Mutating a minibinder against PhnG

The target is PhnG, a phosphonate C-P lyase system protein from Bacillota.

Target sequence: MRRRERTEILIQGSEDIAKEFAKEIAMKYKVTVIQKPESALVLLKTRETAKKSLFYLGEMLVTECTVQIQDSIGIGIVKGHREELAQSLAIIDAAYQADLGETRLWSHALENEKKNIQKNLQELNRSILRTKVNFETMDVQ

Starting binder: QEYSLVSVEIEKLDDGKYLVTAEFIPVDDPSSESIIITFEFKAPRLTPEAISRLLDMVLIYFDVVFGDN

Folding the sequences together gives this model.
Amino acid sequence: MRRRERTEILIQGSEDIAKEFAKEIAMKYKVTVIQKPESALVLLKTRETAKKSLFYLGEMLVTECTVQIQDSIGIGIVKGHREELAQSLAIIDAAYQADLGETRLWSHALENEKKNIQKNLQELNRSILRTKVNFETMDVQ
Amino acid sequence: QEYSLVSVEIEKLDDGKYLVTAEFIPVDDPSSESIIITFEFKAPRLTPEAISRLLDMVLIYFDVVFGDN
């Protein structure tokens, strides 16, 4: 499972899964905080191709956290003010970067949560179609 | 729509603070509008290790912006 996919599962799924994984790692390994959970703003713009003009789209509030386990850096970033989740994501990311044995045991839980997310999205799509609401989701591949 | 990273610009704001501007373009439609993300990066110095972390954050920020909450 790739970094992007597991991070999406941990953000879109139950927050308890991320917290439990991070807790397991923190109980067994030294976690050094490089950047404590902090709010930040991300600025978004587009560049119009014809005139090369910048067009401001807006700002997004995120929570950032950076940790280190052994010689590996982990980065957690999530939309909104979510300090515990950002820290949990950073710890999990560092655990994967350090190739800790616990990460190999998480595969089943992550695959199950992926199925739950897909089921919830299918149920949401059926609800939206019944109300005839145009719903457009942009995804970066 | 798939995007590729085409530039990263770094401006020093203060000791240990940098403004990072990253531009992404659509892979299969170069006439389409690009996406530009700007964020603050903190590090004592831009060592090779810090630059690696900065580039990693560029990609993560792109995923956060275009992912679901």

All structures and binding outcomes here are computed, and none has been tested experimentally.

Problem: Is the binder mutant with Gln1 to Val and Ser34 to Asn predicted to improve on the starting design?

Solution: No, it is roughly equal, so the start remains the incumbent, the design to beat. Position 1 makes no steady contact either way. Position 34 pairs with target Arg47 through its backbone, which Asn can do just as Ser does.

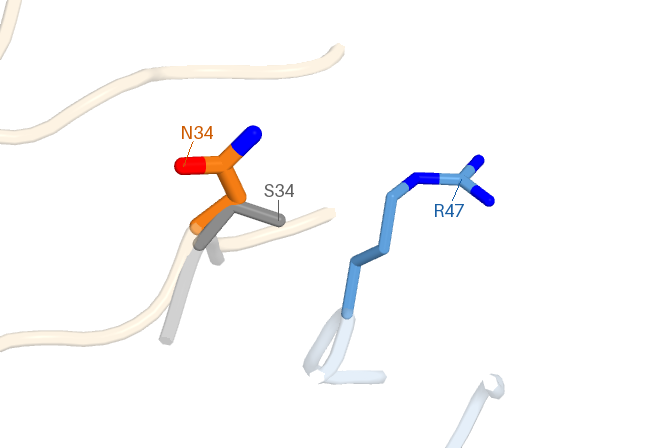
Ser34 to Asn beside target Arg47, with the old side chain gray, the new one orange and the target blue. In every panel, a dashed line is a polar contact in that particular model; the text goes by what most predictions agree on, which may be fewer bonds.

Problem: What is the expected outcome of Glu23 to Val with Phe39 to Ile?

Solution: Probably much weaker binding. Val cannot keep Glu23's salt bridge to target Arg47, while Phe39 only grazes target Leu41. The mutant has no reliable modeled placement, so its contacts are unknown.

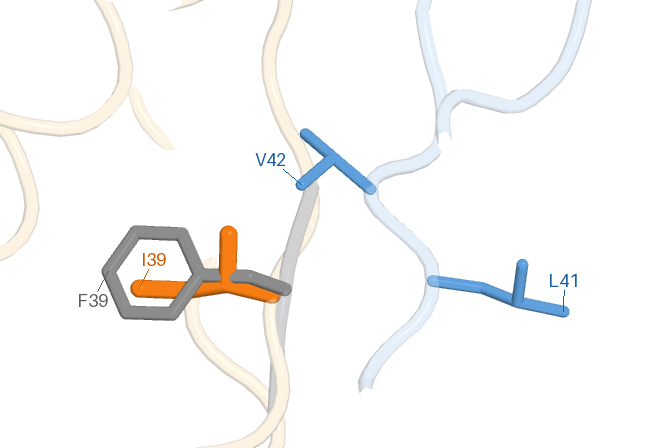
Phe39 to Ile near target Leu41 and Val42.

Problem: Do Glu23 to Lys and Asp68 to Val help binding, hinder it, or neither?

Solution: A predicted hindrance. Lys23 puts a positive charge beside target Arg47, probably turning attraction into repulsion. Position 68 just brushes target Gln12 before and after.

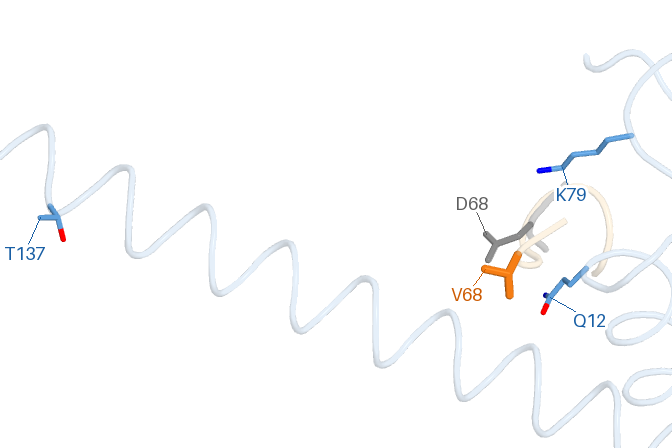
Asp68 to Val with target Gln12, Lys79 and Thr137.

Problem: Are Val64 to Ile and Asn69 to Gln predicted to beat the incumbent?

Solution: Yes, and both mutations carry forward. On the binder's helix, the larger Ile64 still rests against target Ile77 and Lys79 and now reaches Met60, though its backbone hydrogen bond to Lys79 goes. The longer Gln69 adds contact with target Ile11 and Val78 and bonds to the Lys79 backbone. Extra reach at either position could explain the gain.

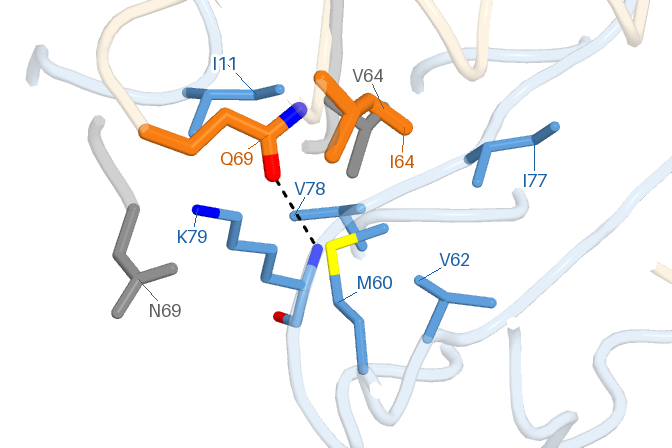
Val64 to Ile and Asn69 to Gln among target Ile11, Met60, Ile77, Val78 and Lys79.

Problem: What should we expect from Glu23 to Arg with Ile35 to Leu?

Solution: Probably diminished binding. Arg23 gives up the salt bridge to target Arg47 and finds no steady partner. That seems the likelier cause, since either residue at 35 only skims the target.

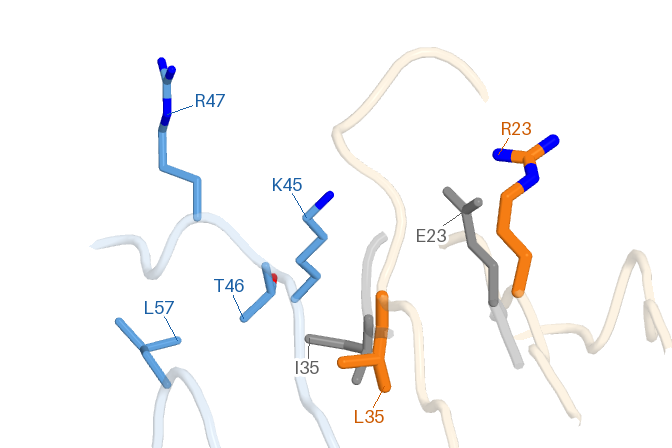
Glu23 to Arg and Ile35 to Leu near target Lys45, Thr46, Arg47 and Leu57.

Problem: What is the verdict on Glu23 to Lys with Lys42 to Glu?

Solution: A large predicted hindrance, with no dependable bound structure. In the incumbent, Glu23 pairs with target Arg47 and Lys42 with target Glu38. Reversing the binder's charges plausibly spoils both attractions.

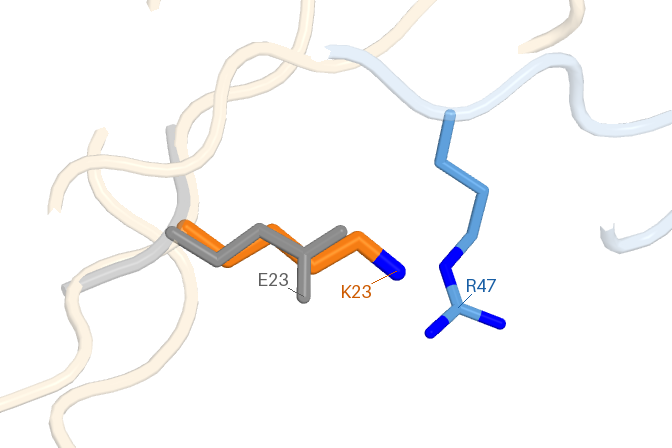
Glu23 to Lys beside target Arg47.

Problem: Are Ile36 to Phe and Phe39 to Met a predicted improvement?

Solution: No, a long step backward. Phe36 keeps the backbone pairing with target Lys45 and adds contact with Thr46 and Leu54, while Met39 loses Phe39's contact with target Val42. Either mutation could be responsible, and touching more residues need not mean fitting better.

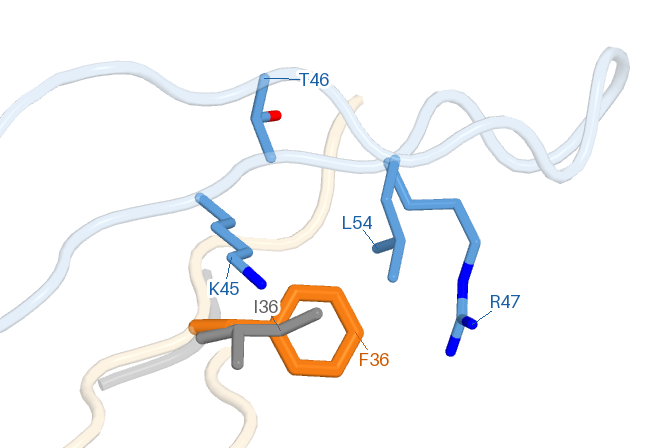
Ile36 to Phe against target Lys45, Thr46, Arg47 and Leu54.

Problem: How is binding expected to respond to Ser31 to His and Ile35 to Asp?

Solution: It probably weakens. His31 keeps the loop's backbone bond to target Thr49, and position 35 stays marginal, but binder Ile37 and Phe39 lose contact with target Leu44 and Val42. Asp suits strands poorly and may unsettle this one.

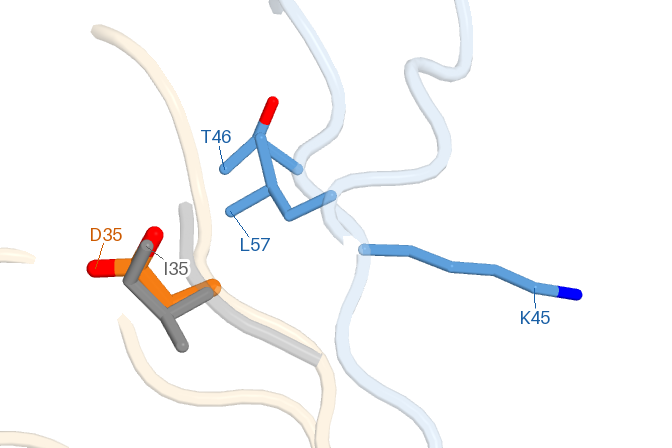
Ile35 to Asp near target Lys45, Thr46 and Leu57.

Problem: Are Ser34 to Gln and Ile60 to Met a help, a hindrance, or neither?

Solution: A hindrance, as modeled. Gln34 gains a side-chain hydrogen bond to target Arg47 but drops the bond to Thr46, and Met60 meets target Ile75 and Ile77 as Ile does. Binder Phe39 leaves target Val42. These mixed changes offer no clear explanation.

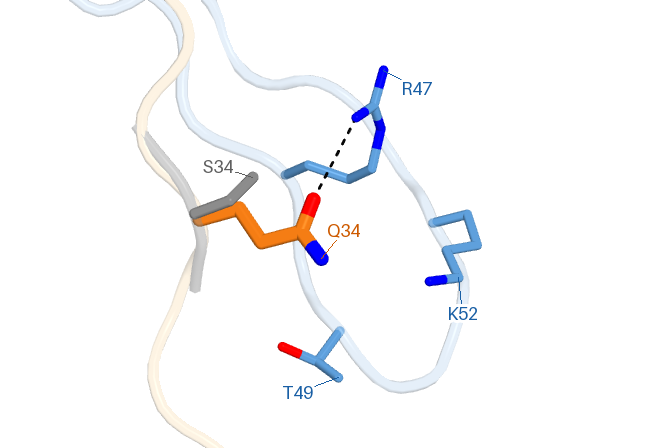
Ser34 to Gln with target Arg47, Thr49 and Lys52.

Problem: Is Ile60 to His with Gln69 to Leu predicted to do better than the incumbent?

Solution: No, far worse. His60 bonds to target Arg3 but sets a polar ring against the oily Ile75 and Ile77. Leu69 loses Gln's hold on target Ile11, Val78 and Lys79. Both changes may cost something.

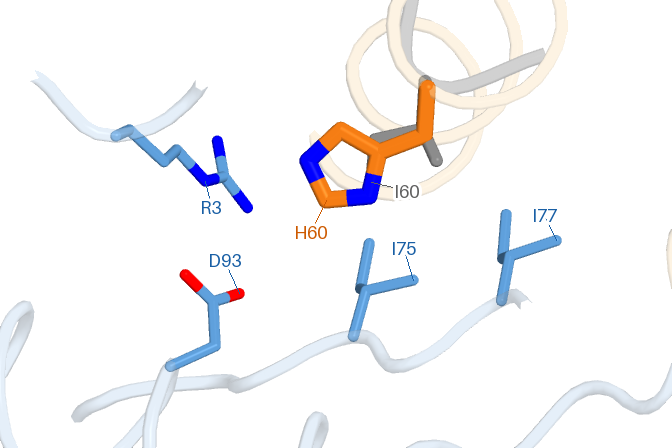
Ile60 to His among target Arg3, Ile75, Ile77 and Asp93.

Problem: What is the expected effect of Glu23 to Lys with Arg53 to Leu?

Solution: Probably greatly diminished binding. Leu53 settles against target Ile75, which Arg53 only grazes, but Lys23 again faces the like charge of target Arg47. Repulsion is a likely contributor, though Leu53 may share the blame.

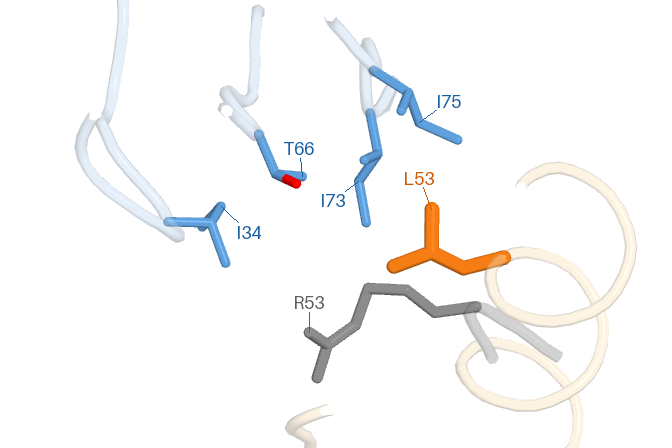
Arg53 to Leu near target Ile34, Thr66, Ile73 and Ile75.

Problem: Do Ser34 to Asn and Arg53 to His help, hinder, or neither?

Solution: They are predicted to hinder. His53 makes firmer contact with target Thr66 and Ile75, but position 34 loses its bond to target Thr46, and binder Ser31 its bond to target Thr49. Asn34 appears earlier in a neutral mutant, which casts suspicion on His53 without isolating it.

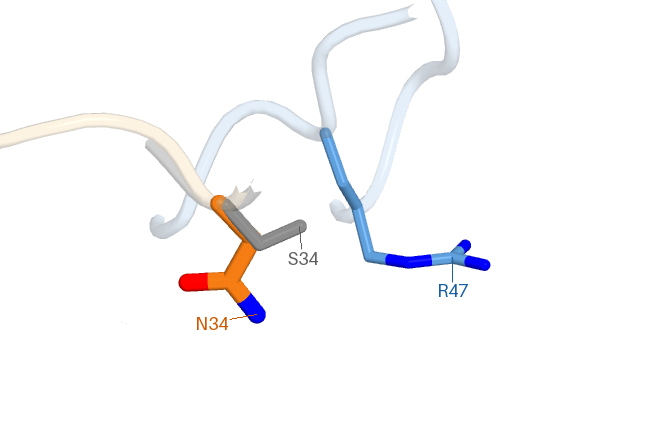
Ser34 to Asn beside target Arg47.

Problem: Are Tyr61 to Trp and Phe66 to Asn predicted to be an advance?

Solution: No, a major setback, and the mutant cannot be placed with confidence. Tyr61 sits among target Val42, Val62, Glu64 and Ile77, where Trp may be too bulky. Phe66 only brushes target Arg4, but Asn there could weaken the binder's helix.

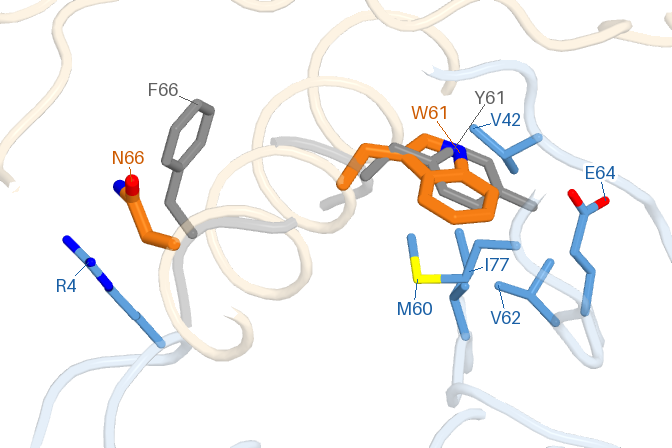
Tyr61 to Trp and Phe66 to Asn with target Arg4, Val42, Val62, Glu64 and Ile77.

Problem: What outcome is expected for Thr38 to Glu with Tyr61 to Leu?

Solution: Probably improved binding, and this mutant becomes the incumbent. Binder Glu38 keeps the backbone pairing with target Leu43, leans on that residue and adds a salt bridge to target Lys45. Leu61 gives up target Val62 and the hydrogen bond to Glu64 but retains the nonpolar Val42 and Ile77. The new charge pair is an appealing explanation, although the mutations cannot be separated.

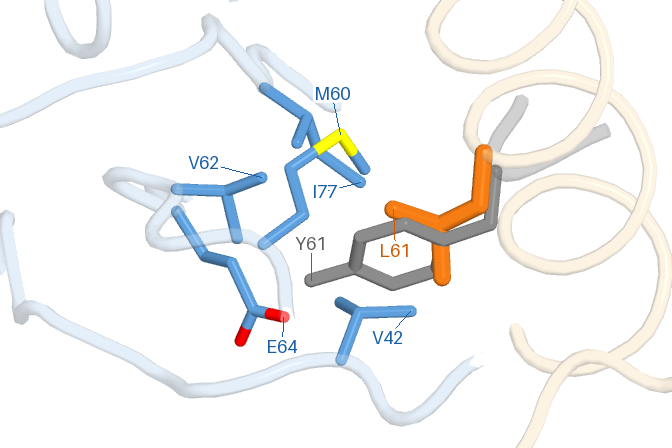
Tyr61 to Leu among target Val42, Met60, Val62, Glu64 and Ile77.

Problem: What is the verdict on Glu23 to Asp with Ser31 to Asp?

Solution: Neither help nor hindrance is predicted, so the incumbent stays. The shorter Asp23 still pairs with target Arg47, suggesting that charge matters more than length here. Asp31 turns a glancing contact with target Thr49 into a backbone hydrogen bond.

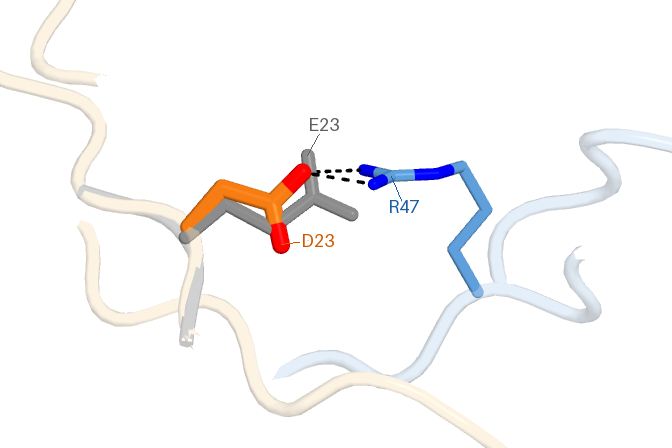
Glu23 to Asp beside target Arg47.

Problem: Are Leu61 to Asn and Asp63 to Leu predicted to improve binding?

Solution: No, they are a big step backward, with no trustworthy bound arrangement. Asn would bring a polar group to target Val42 and Ile77, and Leu cannot keep Asp63's salt bridge to target Arg4. Either mismatch could matter.

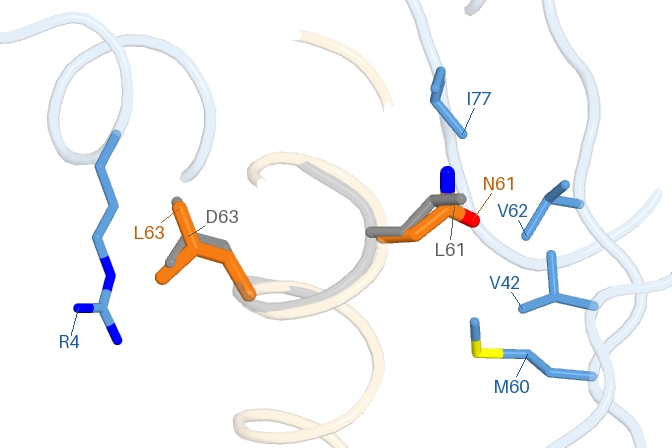
Leu61 to Asn and Asp63 to Leu, overlaid on the incumbent's pose, near target Arg4, Val42 and Ile77.

Problem: What should we expect from Ser31 to Leu with Ile36 to Thr?

Solution: Probably much weaker binding. Leu31 loses a faint contact with target Thr49. Thr36 still pairs with target Lys45 but no longer lies against Arg47, perhaps because it offers less nonpolar surface to that long side chain.

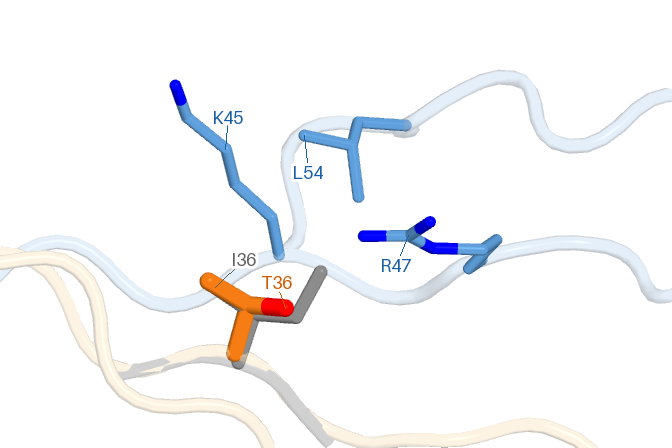
Ile36 to Thr with target Lys45, Arg47 and Leu54.

Problem: Are Glu40 to Leu and Val65 to Ala a help, a hindrance, or neither?

Solution: A predicted help, and both are kept. Position 40 has no steady contact either way, and Ala65 touches target Leu44 and Met60 as Val does. The gains lie elsewhere: binder Phe39, Asp56 and Leu61 reach target Val42, Ile75 and Val62, respectively. The smaller, helix-friendly Ala may let the binder settle better, or Leu40 may steady its strand.

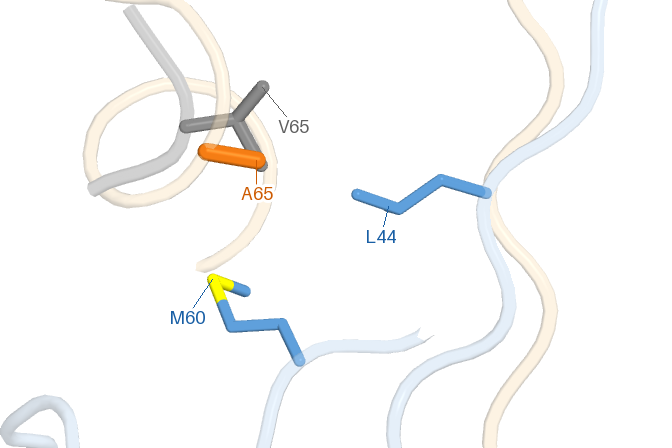
Val65 to Ala against target Leu44 and Met60.

Problem: Are Pro30 to Asn and Glu33 to Ser predicted to beat the incumbent?

Solution: No, the result is roughly equal, and neither is kept. Asn30 newly brushes target Thr49, and position 33 still skims target Thr46 through Thr49. These loop positions seem to contribute little.

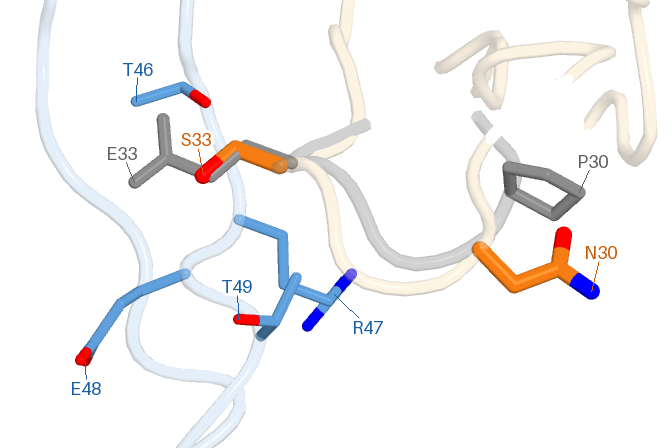
Pro30 to Asn and Glu33 to Ser near target Thr46, Arg47, Glu48 and Thr49.

The best design carries Thr38 to Glu, Glu40 to Leu, Tyr61 to Leu, Val64 to Ile, Val65 to Ala and Asn69 to Gln. It is predicted to bind far better than the start, with a confidently modeled interface.

Final binder: QEYSLVSVEIEKLDDGKYLVTAEFIPVDDPSSESIIIEFLFKAPRLTPEAISRLLDMVLILFDIAFGDQ

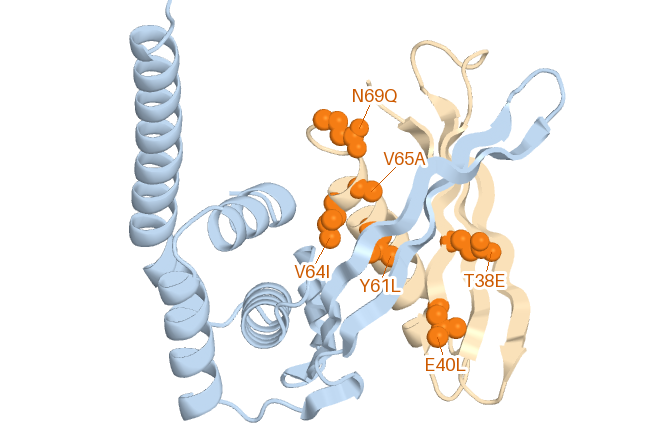
The final complex, with the target pale blue, the binder pale orange and the mutated side chains as orange spheres.

The predictions favor a binder strand whose positions 34, 36 and 38 pair with the backbone of target Arg47, Lys45 and Leu43, with Ile at 36 and Phe at 39. Alongside it, they favor a nonpolar helix face: Met57 and Ile60 on target Ile75 and Ile77, Leu61 on target Val42 and Val62, Ile64 on target Met60 and Ile77, and a small Ala65 on target Leu44. Gln69 arrives in an improved mutant but has no steady contact in the final model, so its role is less certain.

Around that core, the predictions favor complementary charges: binder acids at 23, 38, 56 and 63 facing target Arg47, Lys45, Arg3 and Arg4, and binder Lys42 facing target Glu38. Although every mutation is tested with a partner, the results argue against losing the acid at 23, putting Asp at 35, replacing Ile36 with Phe or Thr, and placing His at 60 or Asn or Trp at 61.